# Nanobody design against a Moorella S4 domain protein

The target is an S4 domain protein from Moorella, and the sequence used may be just one domain of it.

Target sequence: MPHPAGKDQYRTGKQPARCLKGLIMPSKNVPITTPSIRLDQFLKWAGIAATGGQAKAMIAGGLVRVNGQTEKRRSHPIGPGDEVEVKGDSYKLTAAPVD

Starting nanobody (VHH): QVQLVESGGGSVQAGGSLRLSCAASGNIDYINRLGWFRQAPGKEREGVAALVRLSGNAYYADSVKGRFTVSLDNAKNTVYLQMNSLKPEDTALYYCAAKRFGLDGDQFSFDGFPYWGQGTQVTVSA

Predicted starting complex, target first:
């Protein structure tokens, strides 16, 4: 997709993602029932990975970002308020509603 | 307190198509699997197709791959099963089923679905 030349807005960034909303998928909310969850467990919980081994491979392969940064540690803890990006989709962790 | 109501069953000739619907209601915030099972007379109930509500990943029994498509309308909380190229052996009572978020086992399996609809009959004549 062509993008406009960046003369009047700026920054060296190139932070096109921050300015180009048409390519950014909305975050999907994912309720978790604990104060934190390991990144590999999260990928299973959300159904992004079928198994822990699949989750491990995705993380080690650099396919998963947490809060905008690639994370390669499967045990990295995440919790409500954190955002996970994988396979072009974005997931926002939320606290489970109280019943 | 999850309610699942199927509709769309009926009779069709072999080679035809049919679309089933399943409306989900009640306490569905924790439902992350929606899927379809079927049971032919004298046979065990078997998984047909399911999807992960959050990620959109869909998975299928080998017997229906390429012919059946499961999809979801999140706004209506309704899961669909589009059945094409129907065969007489697809004749069965089709059930909608649902499962909560969880960490147990293979997340793309047909095991452990605790919530079930009443079923809708599909009959495919030769």
């Amino acid at each position: 997709m062509p993008h406009p030349a960046g003369k009047d807005q700026y920054r060296t960034g190139k932070q096109p993602a921050r300015c180009l909303k048409g390519l950014i998928m909305p975050s999907k909310n994912v309720p978790i029932t604990t104060p934190s969850i390991r990144l590999d467990q999260f990928l299973k919980w959300a159904g992004i990975a079928a198994t822990g081994g699949q989750a491990k491979a995705m993380i080690a392969g650099g396919l998963v970002r947490v809060n905008g940064q690639t994370e390669k540690r499967r045990s990295h803890p995440i919790g409500p308020g954190d955002e996970v990006e994988v396979k072009g989709d974005s997931y926002k962790l939320t606290a489970a509603p109280v019943d | 307190q999850v309610q699942l109501v199927e509709s769309g069953g009926g009779s069709v000739q072999a080679g035809g198509s049919l679309r089933l619907s399943c409306a989900a209601s009640g306490n569905i915030d924790y439902i992350n699997r929606l899927g379809w099972f079927r049971q032919a007379p004298g046979k065990e109930r078997e998984g047909v197709a399911a999807l992960v509500r959050l990620s959109g990943n869909a998975y299928y029994a080998d017997s229906v791959k390429g012919r059946f498509t499961v999809s979801l309308d999140n706004a209506k909380n309704t899961v669909y099963l589009q059945m094409n190229s129907l065969k007489p052996e697809d004749t069965a009572l089709y059930y909608c089923a649902a499962k909560r978020f969880g960490l147990d086992g293979d997340q793309f399996s047909f095991d452990g679905f605790p919530y079930w609809g009443q079923g809708t009959q599909v009959t495919v004549s030769a």

The site spans a short strand (target Lys28 to Pro31), a helix (Gln41 to Ala46) and the loop that follows (Gly47 to Thr51), with Tyr91, Ala96 and Pro97 alongside. All structures and outcomes here are computed predictions, and none comes from an assay. Numbering runs sequentially along each chain rather than by an antibody scheme.

Every change is to the nanobody, and each candidate is built on and compared with the current lead, initially the starting design.

## The three CDRs along the strand and helix

With Tyr30Phe + Asp106Glu, the modelled interface deteriorates. In CDR1, phenylalanine keeps tyrosine's contacts with target Pro31 and Ala96 and adds Thr33. Position 106, in CDR3, only grazes target Ala50 and Thr51 as either acid. These contacts do not explain the decline.

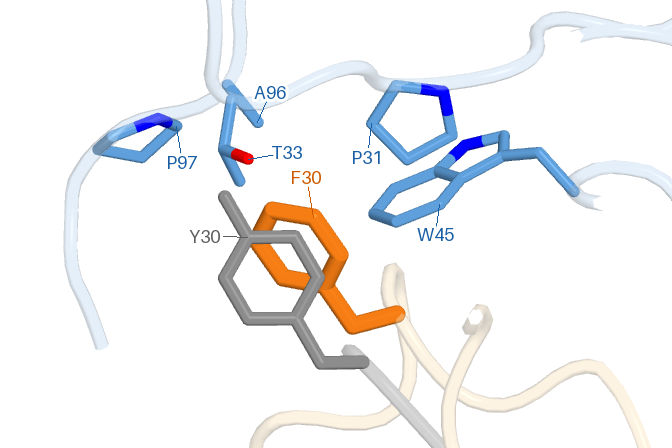
Tyr30Phe near target Pro31, Thr33 and Ala96, with the old side chain gray, the new one orange and target residues blue. Only one of the repeated predictions is pictured each time, with dashes for its possible hydrogen bonds; the text follows the consensus of the predictions, so the two can differ.

Leu54Phe + Phe108Tyr makes the modelled interaction much weaker, leaving no reliable placement for the nanobody. In the lead, CDR2's Leu54 lies against target Val30 and Ala46 and hydrogen-bonds through its backbone to Lys28, while CDR3's Phe108 rests on Ala50. A ring at 54 may be too bulky, though either change could be responsible.

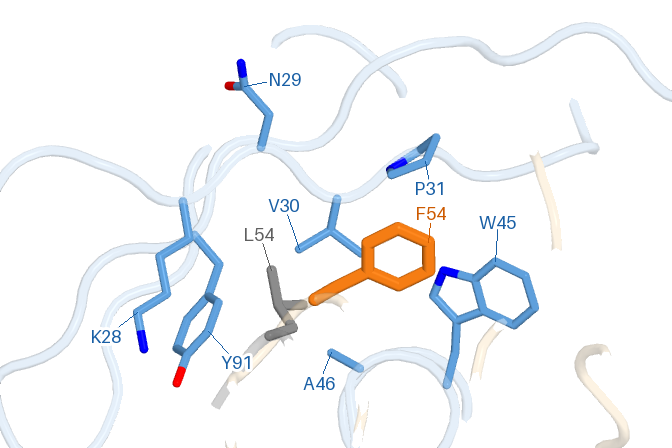
Leu54Phe with target Lys28, Val30 and Ala46.

For Val52Phe + Gln107Pro, the modelled interface deteriorates sharply. The larger CDR2 residue at 52 touches target Ala46 as well as Gly47. Proline, which has no backbone NH, loses CDR3 Gln107's backbone hydrogen bond with target Ala50 and only brushes Lys44. Nearby bonds rearrange too: binder Asn32 switches from target Ala46 to Trp45, and binder Leu103 loses its bond to Lys44.

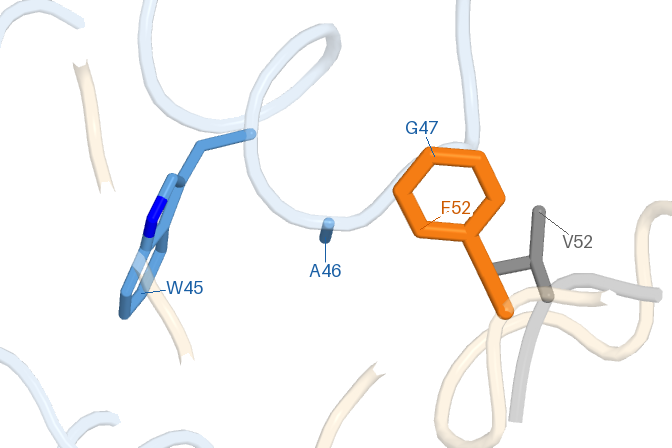
Val52Phe beside target Trp45, Ala46 and Gly47.

Asn32Thr alone leaves the modelled interaction far weaker, with no dependable pose. Asn32, in CDR1, hydrogen-bonds to the backbone of target Ala46. The shorter, branched threonine probably cannot reproduce that geometry.

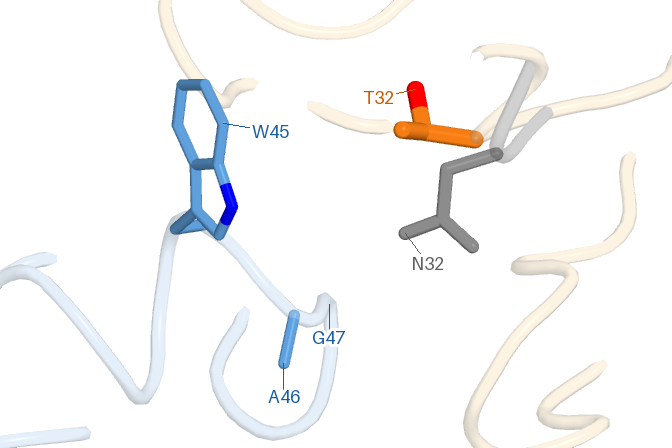
Asn32Thr laid onto the earlier pose, near target Trp45, Ala46 and Gly47.

The modelled interface deteriorates with Tyr30Phe + Phe101His. CDR3's Phe101 covers target Val30, Pro31 and Trp45. Histidine stays against Trp45 and bonds to its backbone but gives up the other two, while binder Phe30 extends to target Thr33 and Trp45. The new polar bond may be poor compensation for lost hydrophobic coverage, although Tyr30Phe could also contribute.

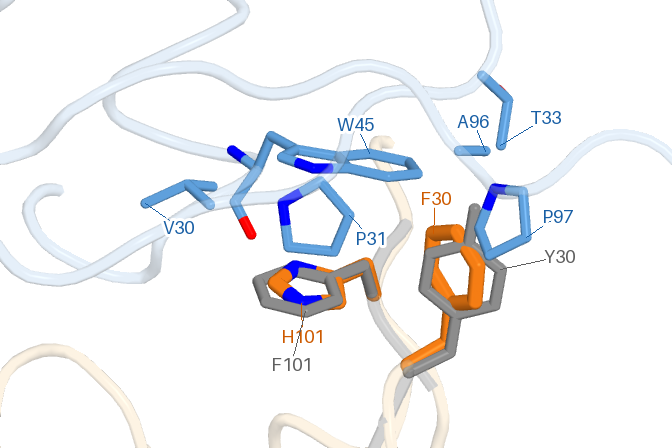
Tyr30Phe + Phe101His near target Val30, Pro31 and Trp45, with the old binder laid onto the new pose.

## CDR2 and CDR3 around the target's Gly47 loop

With Asn57Glu + Phe101Tyr, the modelled interface improves, and this candidate becomes the current lead. CDR2 position 57 trades a hydrogen bond to the backbone of target Gly47 for a salt bridge with Lys87. Tyr101 retains the ring contacts and adds target Ala46, and binder Leu54 now also leans on Lys28. Charge pairing and wider packing are both plausible contributors.

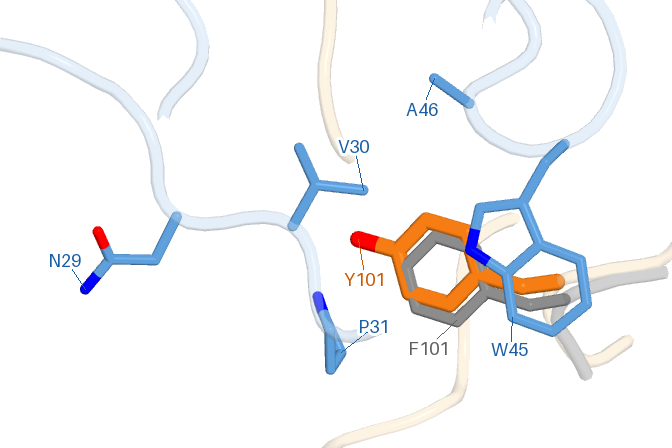
Phe101Tyr with target Val30, Pro31, Trp45 and Ala46.

Val52Phe + Leu54Tyr makes the modelled interaction far weaker, and no trustworthy pose emerges. In the lead, Val52 sits against target Gly47, and Leu54 fits among Lys28, Val30, Ala46 and Tyr91. Two rings probably crowd this closely fitted stretch of CDR2.

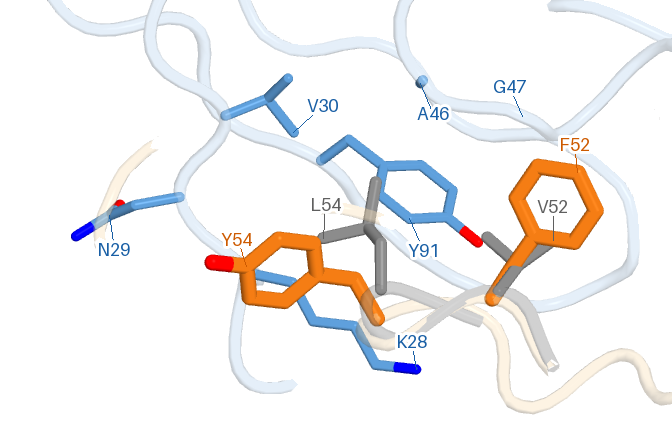
Leu54Tyr + Val52Phe laid onto the earlier pose, near target Val30, Ala46, Gly47 and Tyr91.

On Phe108Arg alone, the modelled interaction gets stronger, and the change is carried forward. Arginine keeps the contact with target Ala50 and adds a hydrogen bond to the backbone of Gly47. Its long chain can pack while its tip donates to a carbonyl, which apparently outweighs the nearby positive charge of target Lys87.

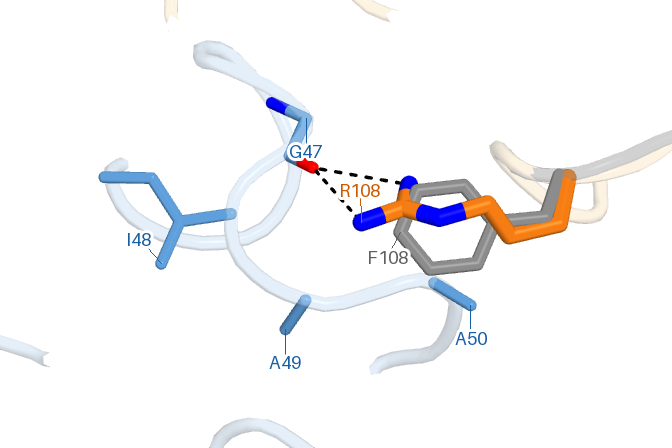
Phe108Arg along target Gly47 to Ala50.

The modelled interface deteriorates markedly under Gln107Leu + Arg108Tyr. Leu107 touches target Gly47 and Ala50 but loses glutamine's contact with Lys44 and its backbone bond with Ala50. Tyr108 stays on Ala50 without bonding to Gly47, and binder Gly105 loses its bond to Lys44. Nonpolar contact seems unable to replace this hydrogen-bond network.

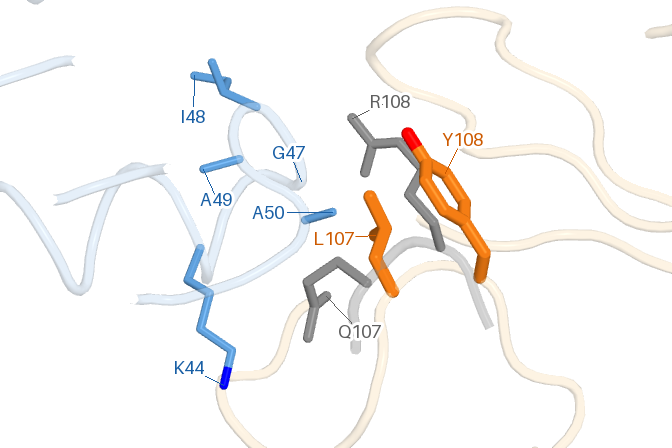
Gln107Leu + Arg108Tyr with target Lys44, Gly47 and Ala50.

Val52Ala + Glu57Gln gives a much weaker modelled interaction and no convincing pose. Alanine offers less surface to target Gly47, and neutral glutamine cannot form the salt bridge with Lys87. Either loss could matter.

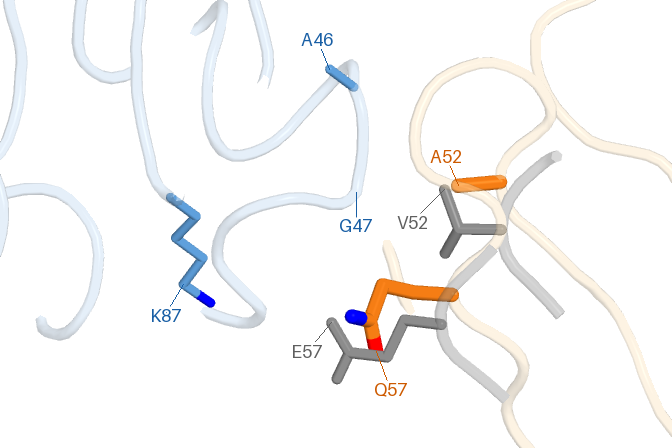
Val52Ala + Glu57Gln near target Ala46, Gly47 and Lys87.

## The target's Ile48, Tyr91 and helix end

With Ser55Val + Tyr101Phe, the modelled interaction gets stronger, making this the current lead. CDR2's Ser55, which began bonded to the backbone of target Gly47, by now only skims Lys28 and Tyr91. Valine settles against target Ile48 and Tyr91, while the restored Phe101 keeps all of tyrosine's partners. The added hydrophobic contact at 55 is the likelier cause, though it is not tested alone.

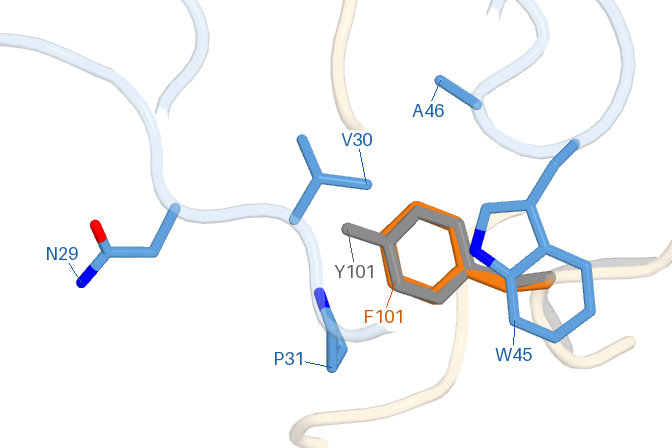
Tyr101Phe with target Val30, Pro31, Trp45 and Ala46.

After Asn32Gln + Val55Leu, the modelled interface deteriorates greatly and the pose becomes uncertain. Each side chain gains one carbon. That could misplace the amide that bonds to target Ala46, overfill the space by Ile48 and Tyr91, or both.

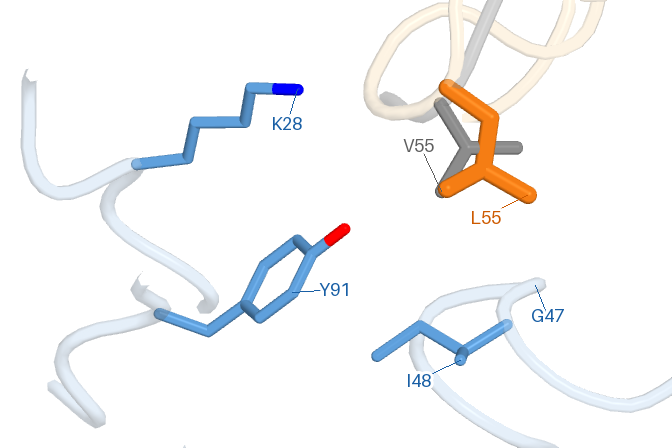
Val55Leu near target Ile48 and Tyr91.

Gly102Tyr + Gly105Glu leaves the modelled interaction much weaker, without a credible pose. In the lead's CDR3, Gly102 lightly touches target Lys44 and Trp45, and Gly105 bonds through its backbone to Lys44. Side chains here may collide with the helix or disfavor a loop shape that glycine allows.

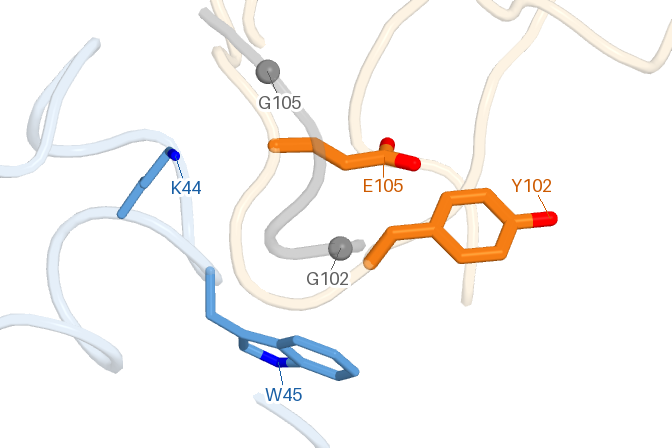
Gly105Glu + Gly102Tyr laid onto the earlier pose, beside target Lys44 and Trp45.

## The helix face from Gln41 to Ala46

The modelled interaction gets weaker with Arg100Gln + Leu103Phe, both in CDR3. Neither residue at 100 makes lasting contact with the target. Phe103 keeps target Gln41 and Trp45 and reaches Ile37, but no longer packs against Lys44, although its backbone bond there survives. Leucine may fit the helix better, but an indirect effect from position 100 is possible.

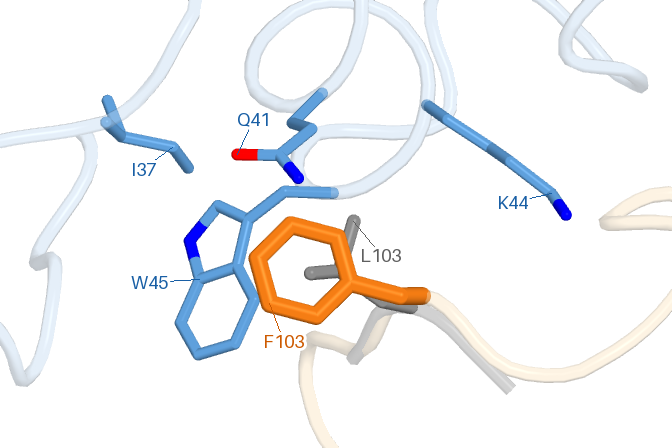
Leu103Phe with target Ile37, Gln41, Lys44 and Trp45.

With Asn32Glu alone, the modelled interface deteriorates steeply. Glutamate touches target Gly47 but loses the bond to Ala46, as expected if the partner is a carbonyl, to which a carboxylate cannot donate. Binder Leu54 also slips off target Val30, and binder Leu103 loses its packing against Lys44, suggesting that Asn32 helps position both neighboring loops.

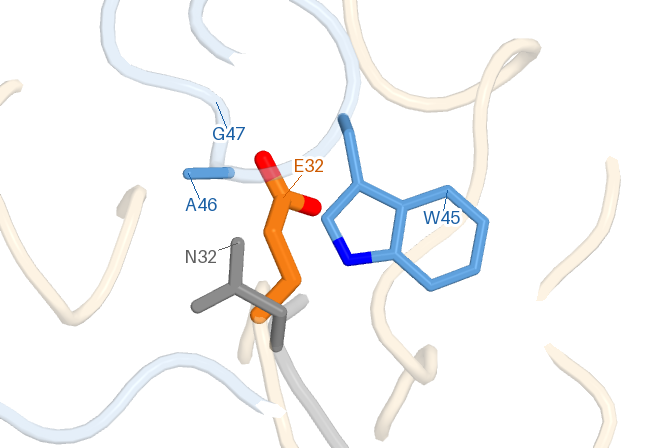
Asn32Glu beside target Trp45, Ala46 and Gly47.

Phe101Leu + Gly102Arg makes the modelled interaction far weaker, and the nanobody cannot be placed with confidence. The pair removes the ring covering target Val30, Pro31, Trp45 and Ala46 and puts a large positive side chain near Lys44. Lost packing, crowding and repulsion are all possible causes.

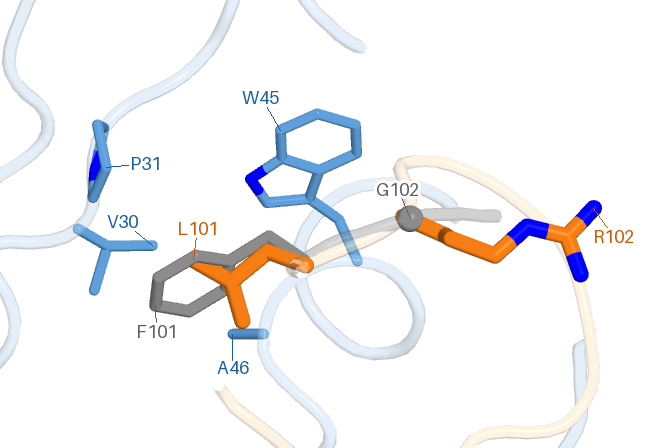
Phe101Leu + Gly102Arg laid onto the earlier pose, near target Val30, Pro31, Trp45 and Ala46.

For Leu103Phe + Arg108Lys, the modelled interface deteriorates severely. Phe103 again reaches target Ile37, but now both its packing and its backbone bond with Lys44 go, as does binder Gly105's bond. Lys108 holds no stable contact, where arginine engaged target Gly47 and Ala50. Positive charge alone therefore seems insufficient at 108, though the two changes are not separated.

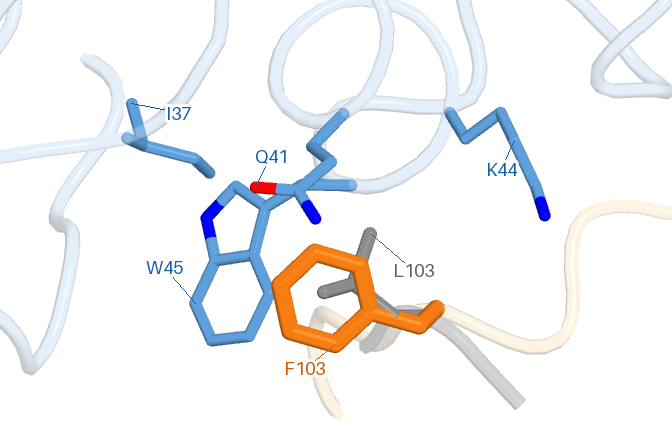
Leu103Phe with target Ile37, Gln41, Lys44 and Trp45.

## The whole interface

The best design carries Ser55Val + Asn57Glu + Phe108Arg, with position 101 back to phenylalanine. Its modelled interaction is far stronger than the starting design's, and its interface is confidently predicted.

Final sequence: QVQLVESGGGSVQAGGSLRLSCAASGNIDYINRLGWFRQAPGKEREGVAALVRLVGEAYYADSVKGRFTVSLDNAKNTVYLQMNSLKPEDTALYYCAAKRFGLDGDQRSFDGFPYWGQGTQVTVSA

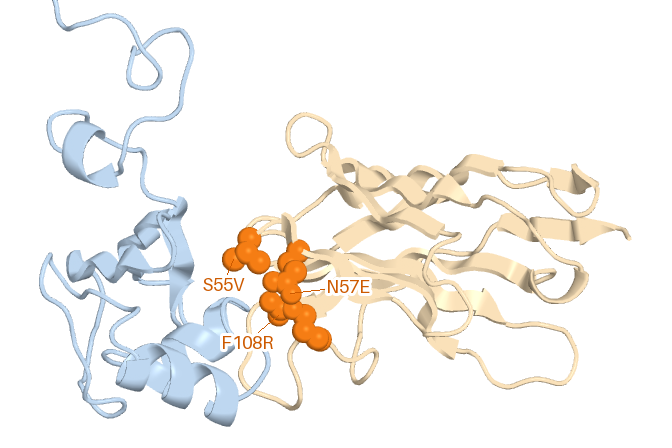
The final complex, with the target pale blue, the binder pale orange and side chains that differ from the start as orange spheres.

## What this target wants

The predictions favor hydrogen bonds to the target's backbone where the helix gives way to the loop. Binder Asn32 bonds to target Ala46, Arg108 to Gly47, and the backbone of Gln107 to Ala50. Single changes support asparagine over threonine or glutamate at 32, and arginine over phenylalanine at 108. The backbones of binder Leu103 and Gly105 also hold target Lys44.

Around these bonds, the predictions favor closely sized hydrophobic residues. Binder position 101 suits phenylalanine or tyrosine over target Val30, Pro31 and Trp45, with Leu103 on the helix and Tyr30 by target Pro31 and Ala96. In CDR2, Val52 meets target Gly47, Leu54 lies between Val30, Ala46 and Tyr91, and Val55 covers Ile48 and Tyr91. Binder Glu57 is retained, though its salt bridge to target Lys87 is not among the final model's main contacts.

The predictions disfavor rings at binder positions 52, 54 and 103, loss of the ring at 101, replacement of Gln107, and large side chains in place of Gly102 and Gly105. These cautions come from paired changes, so they are less certain than the preferences at 32 and 108.